The target is the TRAM domain-containing protein from Haloarcula.

Target sequence: MLKQQQRSCERASVVVSPMDDDGRMELRDVEADETYEVVDYIDSELATKLRSLSAGEAVNLELLSGSESGVFGAVRIESSGPSARFQ

Starting binder sequence: SELADAIYELADVLNDMEEVEELVKKMSKKELDFYIKEHDRLYNEFEKIRGRIGEIFKRSGSHFKFADEYIEEFEKAAERVENLLLEKAQ

A model of the two together, with the target as the first chain:
Amino acid sequence: MLKQQQRSCERASVVVSPMDDDGRMELRDVEADETYEVVDYIDSELATKLRSLSAGEAVNLELLSGSESGVFGAVRIESSGPSARFQ
Amino acid sequence: SELADAIYELADVLNDMEEVEELVKKMSKKELDFYIKEHDRLYNEFEKIRGRIGEIFKRSGSHFKFADEYIEEFEKAAERVENLLLEKAQ
Repeated sequence: MLKQQQRSCERASVVVSPMDDDGRMELRDVEADETYEVVDYIDSELATKLRSLSAGEAVNLELLSGSESGVFGAVRIESSGPSARFQ
Repeated sequence: SELADAIYELADVLNDMEEVEELVKKMSKKELDFYIKEHDRLYNEFEKIRGRIGEIFKRSGSHFKFADEYIEEFEKAAERVENLLLEKAQ
């Protein structure tokens, strides 16, 4: 249903492939067990923070979807909440 | 952030235009004037939001391509609604 599609979401994630020279990074949504790609960032401060992440690091992201499935733009890091923690 | 807020508003108005699209497919001819006005209202809201995003980009020097994607999607949805309204007007 077109009305029920959401263009924003929050994903608790683990970095699979760190950001490359083109600014693309690959993450795994730990709840959905899905790999997805981030290809753009709302500003340079966010991009800089995410570039510092290595494979295996956890991050909780607020994302915007576009026309391509599994491809997102990042809006912010959500640093609070259970998904940003490991036991 | 100011840009995130504007992009979320853009996504909302896009969702609204897509909803109007579905409603126009089902409308009766007596509802035509109402949906013409809704289409115009949403397009005016979109133009204000697009202008705001453009000013933010100028001030920040940054660009977020998902804003461009949503703008394009809105323009396509608005065109489909316009075409449906013209068909129903016959």

Every structure here is computed, and every statement about binding rests on a prediction rather than a measurement.

The first variant changes the binder's lysine 65 to proline. Lys65, in helix 3, rests against target Asp40 and hydrogen bonds to it through the backbone. The swap is predicted to diminish binding greatly. Proline still touches Asp40, but the hydrogen bond disappears, probably because proline has no backbone NH to donate. The starting design remains the parent sequence, on which the next variant is built.

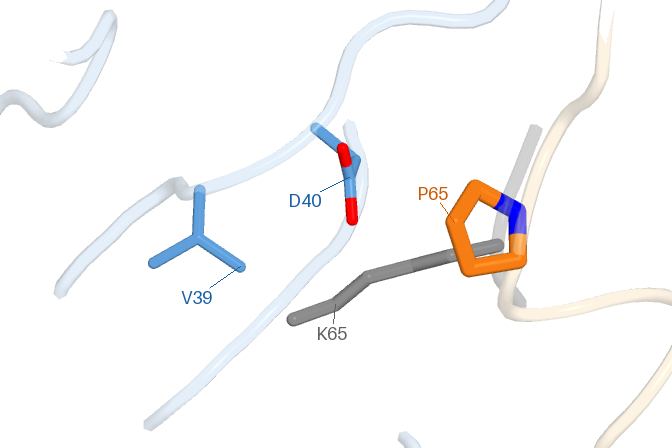
Lysine 65 to proline beside target Val39 and Asp40, with the old side chain gray, the new one orange and target residues blue. Only one of the repeated predictions is pictured each time, with dashes for its possible hydrogen bonds; the discussion ignores those that don't recur across predictions.

Next come two swaps, alanine 11 to leucine in helix 1 and glutamate 73 to glutamine in helix 3. Ala11 touches target Arg7, while Glu73 forms a salt bridge with it. The variant is a better predicted binder and becomes the parent sequence. Leu11 keeps the contact, Gln73 hydrogen bonds to the arginine, and binder Tyr8 gains a hydrogen bond to target Ser8. Leucine may fill the space better, but neither swap is tested alone.

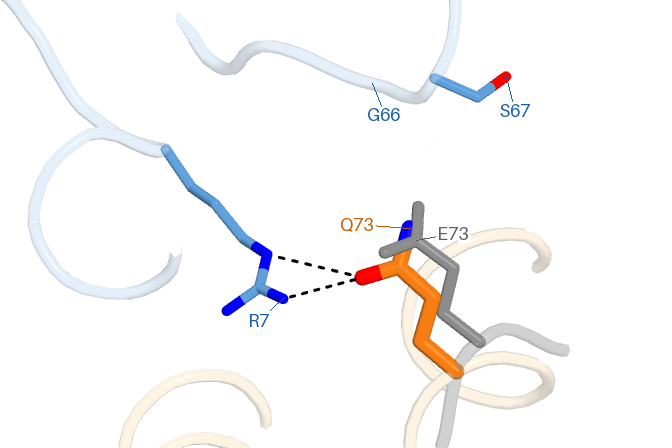
Glutamate 73 to glutamine, with target Arg7, Gly66 and Ser67.

Phenylalanine 64 to histidine is paired with phenylalanine 66 to tryptophan. Phe64, in a binder loop, covers target Asp40, Tyr41, Ile42, Leu64 and Gly73; Phe66, in helix 3, covers an overlapping patch that includes Val39 and Phe72. The predicted effect is strongly negative. His64 makes no lasting contact, Trp66 keeps only part of its patch, and binder Lys65 loses its backbone hydrogen bond. Either new ring could be disturbing the local fit.

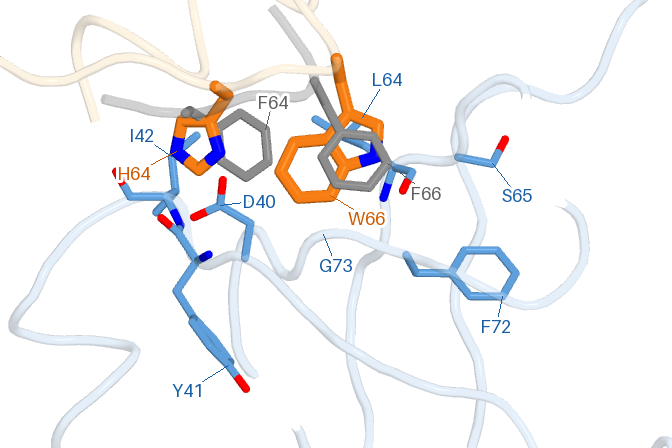
Phenylalanine 64 to histidine and phenylalanine 66 to tryptophan, near target Asp40, Ile42, Leu64 and Phe72.

Another variant combines asparagine 15 to glutamine with tyrosine 70 to tryptophan. Asn15, in helix 1, hydrogen bonds to target Arg7, and Tyr70, in helix 3, lies against target Arg7, Leu64 and Ser65. This pair is far inferior by the score. Gln15 only grazes target Gln4, Trp70 leaves Leu64, and binder positions 15 and 73 both lose their hydrogen bonds to Arg7. The larger side chains may fit poorly around the arginine.

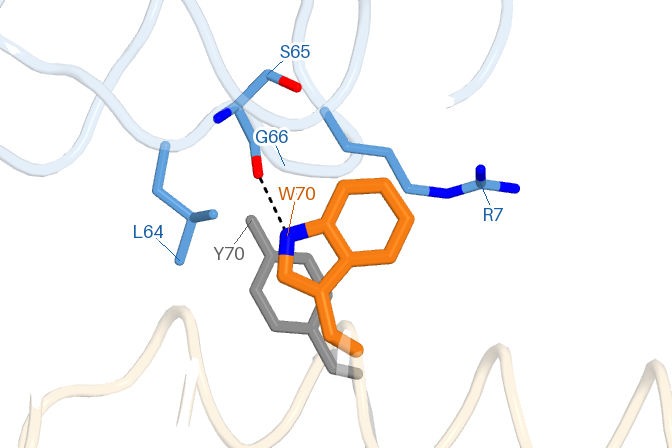
Tyrosine 70 to tryptophan, with target Arg7, Leu64, Ser65 and Gly66.

Phenylalanine 64 to asparagine comes with glutamate 69 to aspartate. Phe64 spans the patch around target Ile42, while Glu69, in helix 3, hydrogen bonds to the backbone of target Ser67. Predicted binding is about unchanged, and the parent sequence stays. Both new residues make only faint contact, but binder Ala4 and Ile7 settle against target Ile42 and Leu64, respectively, which may compensate. The backbone hydrogen bond of binder Lys65 also survives.

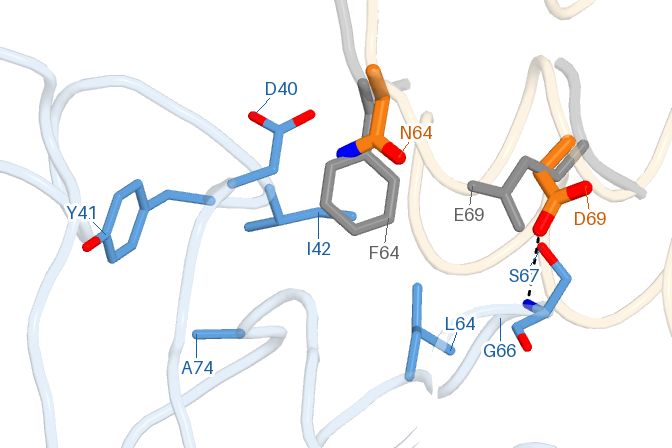
Phenylalanine 64 to asparagine and glutamate 69 to aspartate, near target Asp40, Tyr41, Ile42 and Ser67.

The next swaps are tyrosine 8 to aspartate and glutamine 73 to proline. Tyr8, in helix 1, hydrogen bonds to target Ser8 and Glu62 and touches Leu64; Gln73 bonds to target Arg7. The variant is a much poorer predicted binder. Its placement on the target is too uncertain to read contacts from. Aspartate might repel Glu62, and proline might distort helix 3.

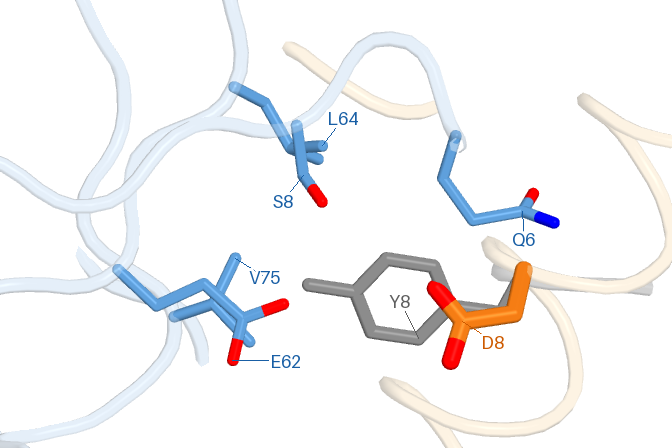
Tyrosine 8 to aspartate, near target Ser8, Glu62 and Leu64.

In helix 1, leucine 3 to lysine accompanies leucine 11 to lysine. These leucines lie against target Ile42 and Arg7, respectively. The swaps are predicted to destabilize the complex substantially. Lys3 still touches Ile42, but Lys11 turns to target Leu64, and binder Leu14 and Asn15 both lose hold of Arg7. Repulsion between lysine and the arginine is a plausible contributor.

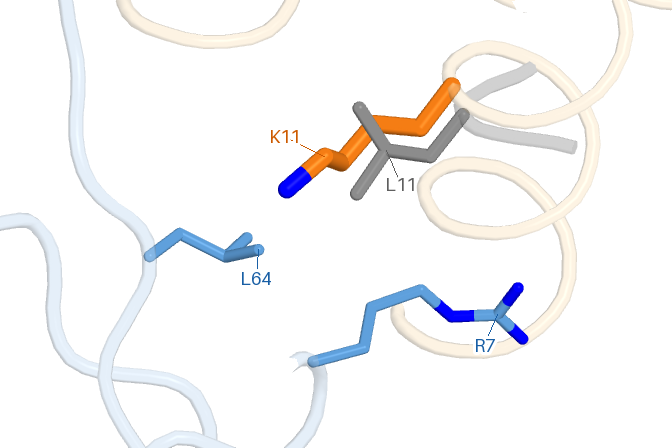
Leucine 11 to lysine, with target Arg7 and Leu64.

Phenylalanine 66 to alanine removes a ring that contacts target Val39, Asp40, Leu64 through Gly66, and Val71 through Gly73. The predicted effect is negative. Alanine merely brushes Asp40, Leu64 and Ser65. Because this swap stands alone, it suggests that the ring's broad coverage matters: a methyl group cannot span the same surface.

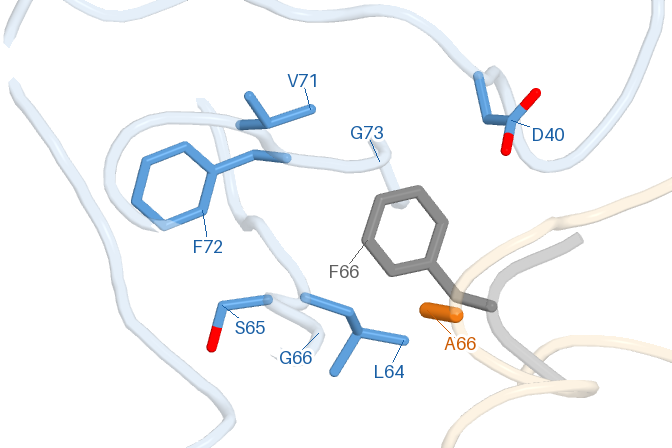
Phenylalanine 66 to alanine, near target Asp40, Leu64, Ser65 and Phe72.

Alanine 4 to tyrosine alters a helix 1 residue that scarcely reaches target Ile42, Val75 and Arg76. The swap is predicted to boost binding and joins the parent sequence. Tyr4 lies against all three and target Glu62, and hydrogen bonds to Glu62 and Arg76. Tyrosine probably suits this mixed surface because it offers both a ring for nonpolar neighbors and a hydroxyl for charged ones.

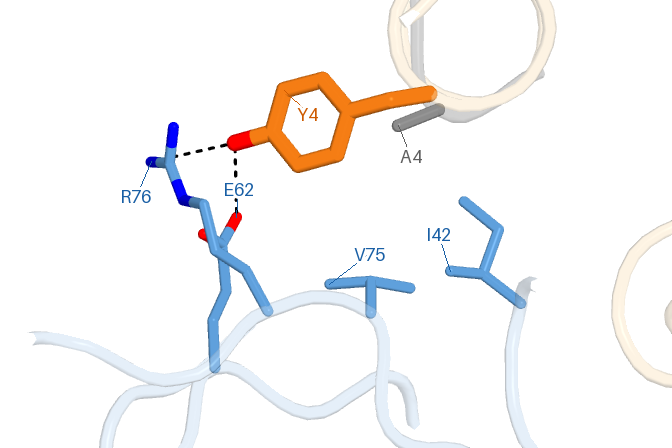
Alanine 4 to tyrosine, with target Ile42, Glu62, Val75 and Arg76.

Phenylalanine 64 to lysine replaces the loop ring, whose patch around target Ile42 and Leu64 now includes Val75. By the score, the variant is greatly inferior. Lys64 forms a salt bridge with target Asp40 and bonds to the backbone of target Tyr41, but the nonpolar packing goes, as does the backbone bond from binder Lys65 to Asp40. That bond survives in the tolerated asparagine variant, so its loss may matter more than the missing ring.

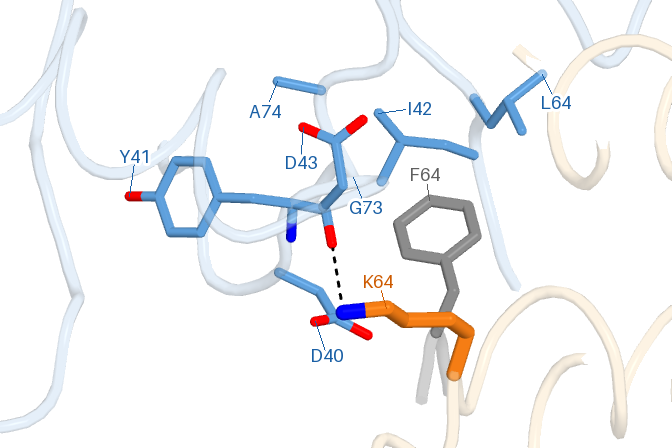
Phenylalanine 64 to lysine, near target Asp40, Tyr41, Ile42 and Leu64.

Histidine 63 to threonine is combined with glutamate 69 to phenylalanine. His63, in the loop, grazes target Asp40, and Glu69 bonds to the backbone of target Ser67. The pair is predicted to stabilize the complex, and both swaps are carried forward. Thr63 remains peripheral, Phe69 lies over target Gly66 and Ser67, and binder Tyr70 gains a hydrogen bond to target Ser65. Glycine leaves backbone exposed, which may suit a flat ring, though this variant cannot separate the two swaps.

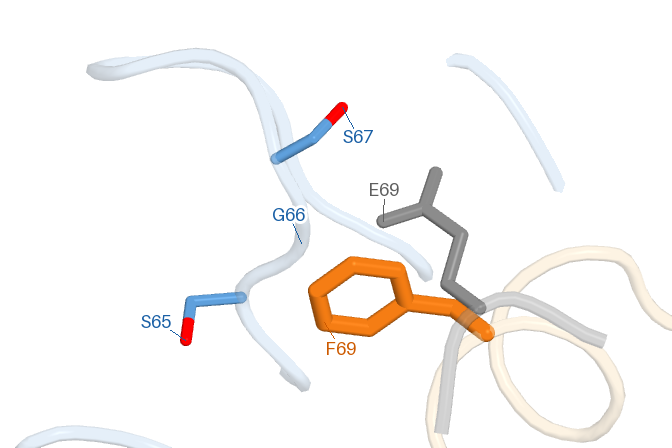
Glutamate 69 to phenylalanine, with target Ser65, Gly66 and Ser67.

The next variant carries leucine 14 to valine and lysine 65 to tryptophan. Leu14, in helix 1, leans on target Arg7, and Lys65 on target Asp40. The result is a poorer predicted binder. Val14 hardly reaches the arginine, while Trp65 keeps the backbone hydrogen bond but no longer packs against Asp40. Either loss of contact could be responsible.

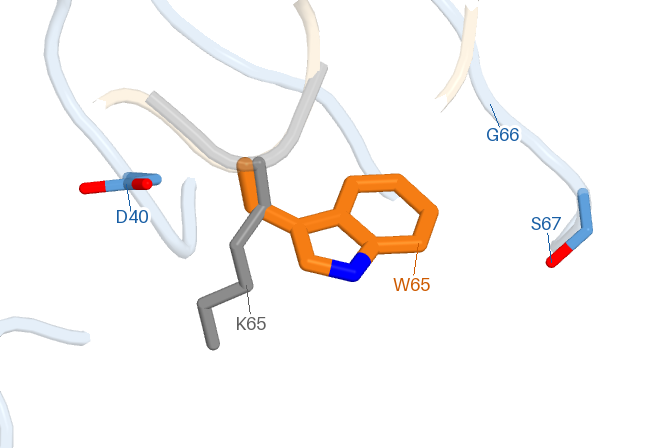
Lysine 65 to tryptophan, with target Asp40, Gly66 and Ser67.

Glutamate 18 to histidine comes with phenylalanine 66 to isoleucine. Glu18, in helix 1, forms a salt bridge with target Arg7, and Phe66 covers the patch that includes target Val39 and Phe72. Together the swaps are predicted to diminish binding sharply. The salt bridge vanishes, and binder Leu14 and Asn15 also release Arg7. Ile66 makes a backbone hydrogen bond to target Asp40 but packs against only Leu64 and Gly73. Both regions probably suffer.

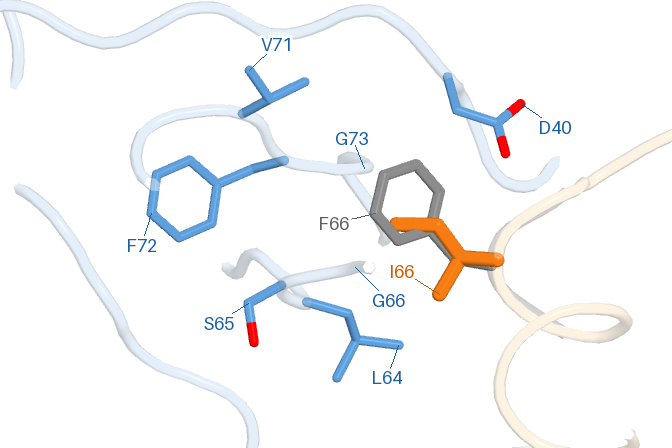
Phenylalanine 66 to isoleucine, near target Asp40, Leu64, Phe72 and Gly73.

Leucine 14 to alanine is a single swap at a residue resting on target Arg7. The variant is inferior by the score. Ala14 makes only glancing contact, and nothing else changes at the interface. As the valine variant also suggests, this position seems to need enough length to reach the arginine.

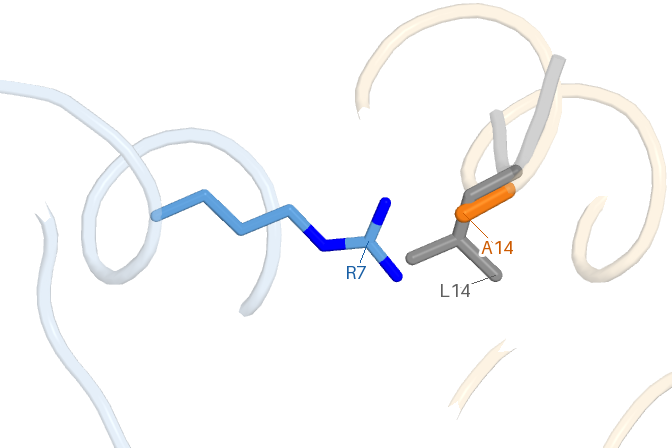
Leucine 14 to alanine, with target Arg7.

Asparagine 15 to aspartate puts a negative charge on a residue that hydrogen bonds to target Arg7. The predicted effect is roughly neutral, so the parent sequence keeps asparagine. Asp15 forms a salt bridge with the arginine, while binder Tyr8 loses its packing against target Glu62. An exposed salt bridge may offer little over the hydrogen bond it replaces, since water competes for both charges.

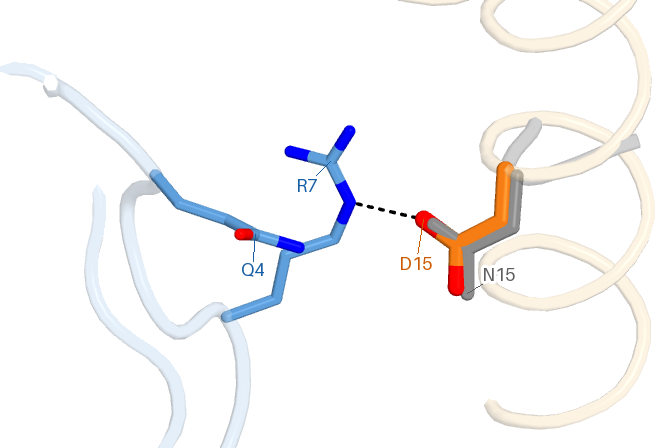
Asparagine 15 to aspartate, with target Gln4 and Arg7.

Phenylalanine 69 to serine replaces the ring lying over target Gly66 and Ser67. The swap is predicted to destabilize the complex. Ser69 has no persistent contact, and binder Tyr70 loses a hydrogen bond to target Ser65, although binder Leu11 and Gln73 regain contact with target Arg7. With Thr63 still present in the binder, this comparison supports a contribution from Phe69 itself.

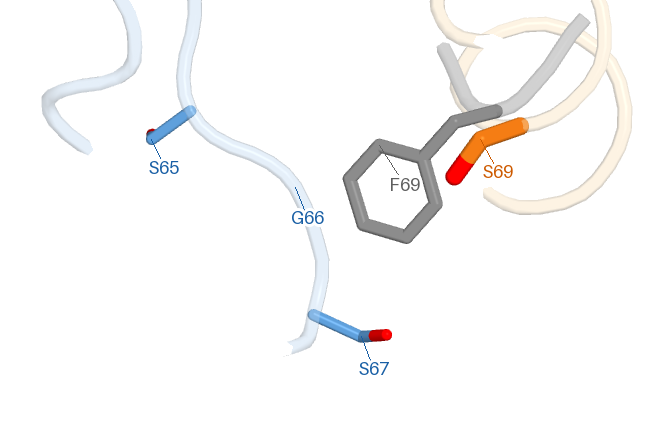
Phenylalanine 69 to serine, with target Ser65, Gly66 and Ser67.

Tyrosine 4 to glutamate is paired with phenylalanine 69 to alanine. Tyr4 contacts target Ile42, Glu62, Val75 and Arg76, while Phe69 covers target Gly66 and Ser67. This is a far poorer predicted binder. Glu4 forms a salt bridge with Arg76 but gives up Ile42 and Glu62, and Ala69 finds no regular partner. The new charge pair apparently cannot make up for two missing rings.

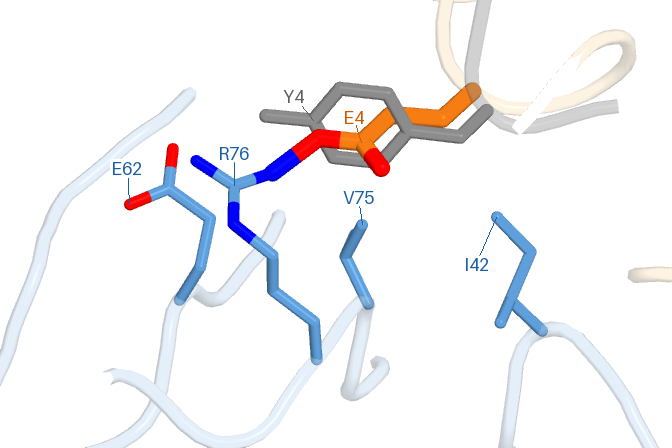
Tyrosine 4 to glutamate, with target Ile42, Glu62, Val75 and Arg76.

In helix 3, phenylalanine 66 to lysine accompanies glutamate 75 to methionine. Phe66 occupies its broad patch around target Leu64 and Phe72, whereas Glu75 has no lasting target contact. The predicted effect is large and negative. Lys66 retains much of the patch and bonds through its backbone to target Asp40, but loses packing against Val39 and Asp40. Met75 stays out of the interface, so a partly buried lysine charge is the likelier cause, although it is not isolated.

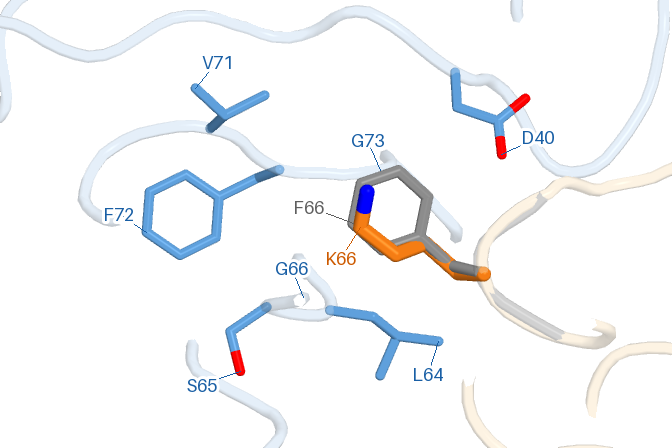
Phenylalanine 66 to lysine, near target Asp40, Leu64, Phe72 and Gly73.

The best design carries alanine 4 to tyrosine, alanine 11 to leucine, histidine 63 to threonine, glutamate 69 to phenylalanine and glutamate 73 to glutamine. It is a far better predicted binder than the starting design, and its interface is modelled with confidence.

Final binder sequence: SELYDAIYELLDVLNDMEEVEELVKKMSKKELDFYIKEHDRLYNEFEKIRGRIGEIFKRSGSTFKFADFYIEQFEKAAERVENLLLEKAQ

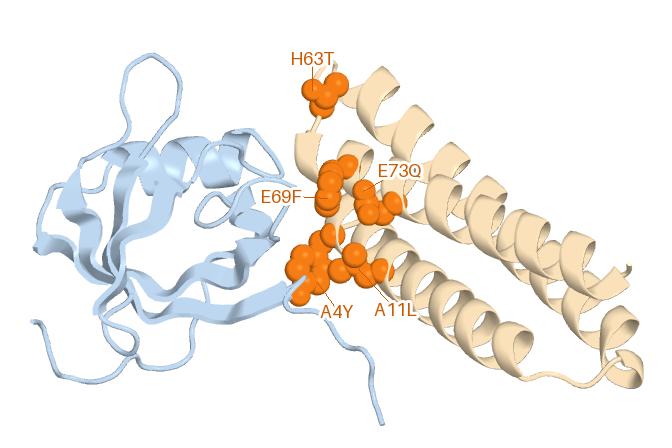
The whole final complex, with the target pale blue, the binder pale orange and side chains that differ from the start as orange spheres.

For this target, the predictions favor broad aromatic coverage: tyrosine at binder position 4 between target Ile42, Glu62 and Arg76, phenylalanine at 66 beside target Leu64 and Phe72, and phenylalanine at 69 over target Gly66 and Ser67. They also favor keeping binder Tyr8 and Tyr70, though these are changed only in pairs. Binder Phe64 packs widely but appears replaceable in one context. Around target Arg7, the favored binder has a long nonpolar side chain at 14, asparagine or aspartate at 15 and, less certainly, leucine at 11 and glutamate at 18.

The predictions disfavor shrinking binder positions 14, 66 or 69, and putting lysine in place of nonpolar interface residues, even when a salt bridge results. They also favor protecting the backbone hydrogen bond from binder position 65 to target Asp40: every variant seen to lose it, whether through proline or a neighboring swap, is a much poorer predicted binder.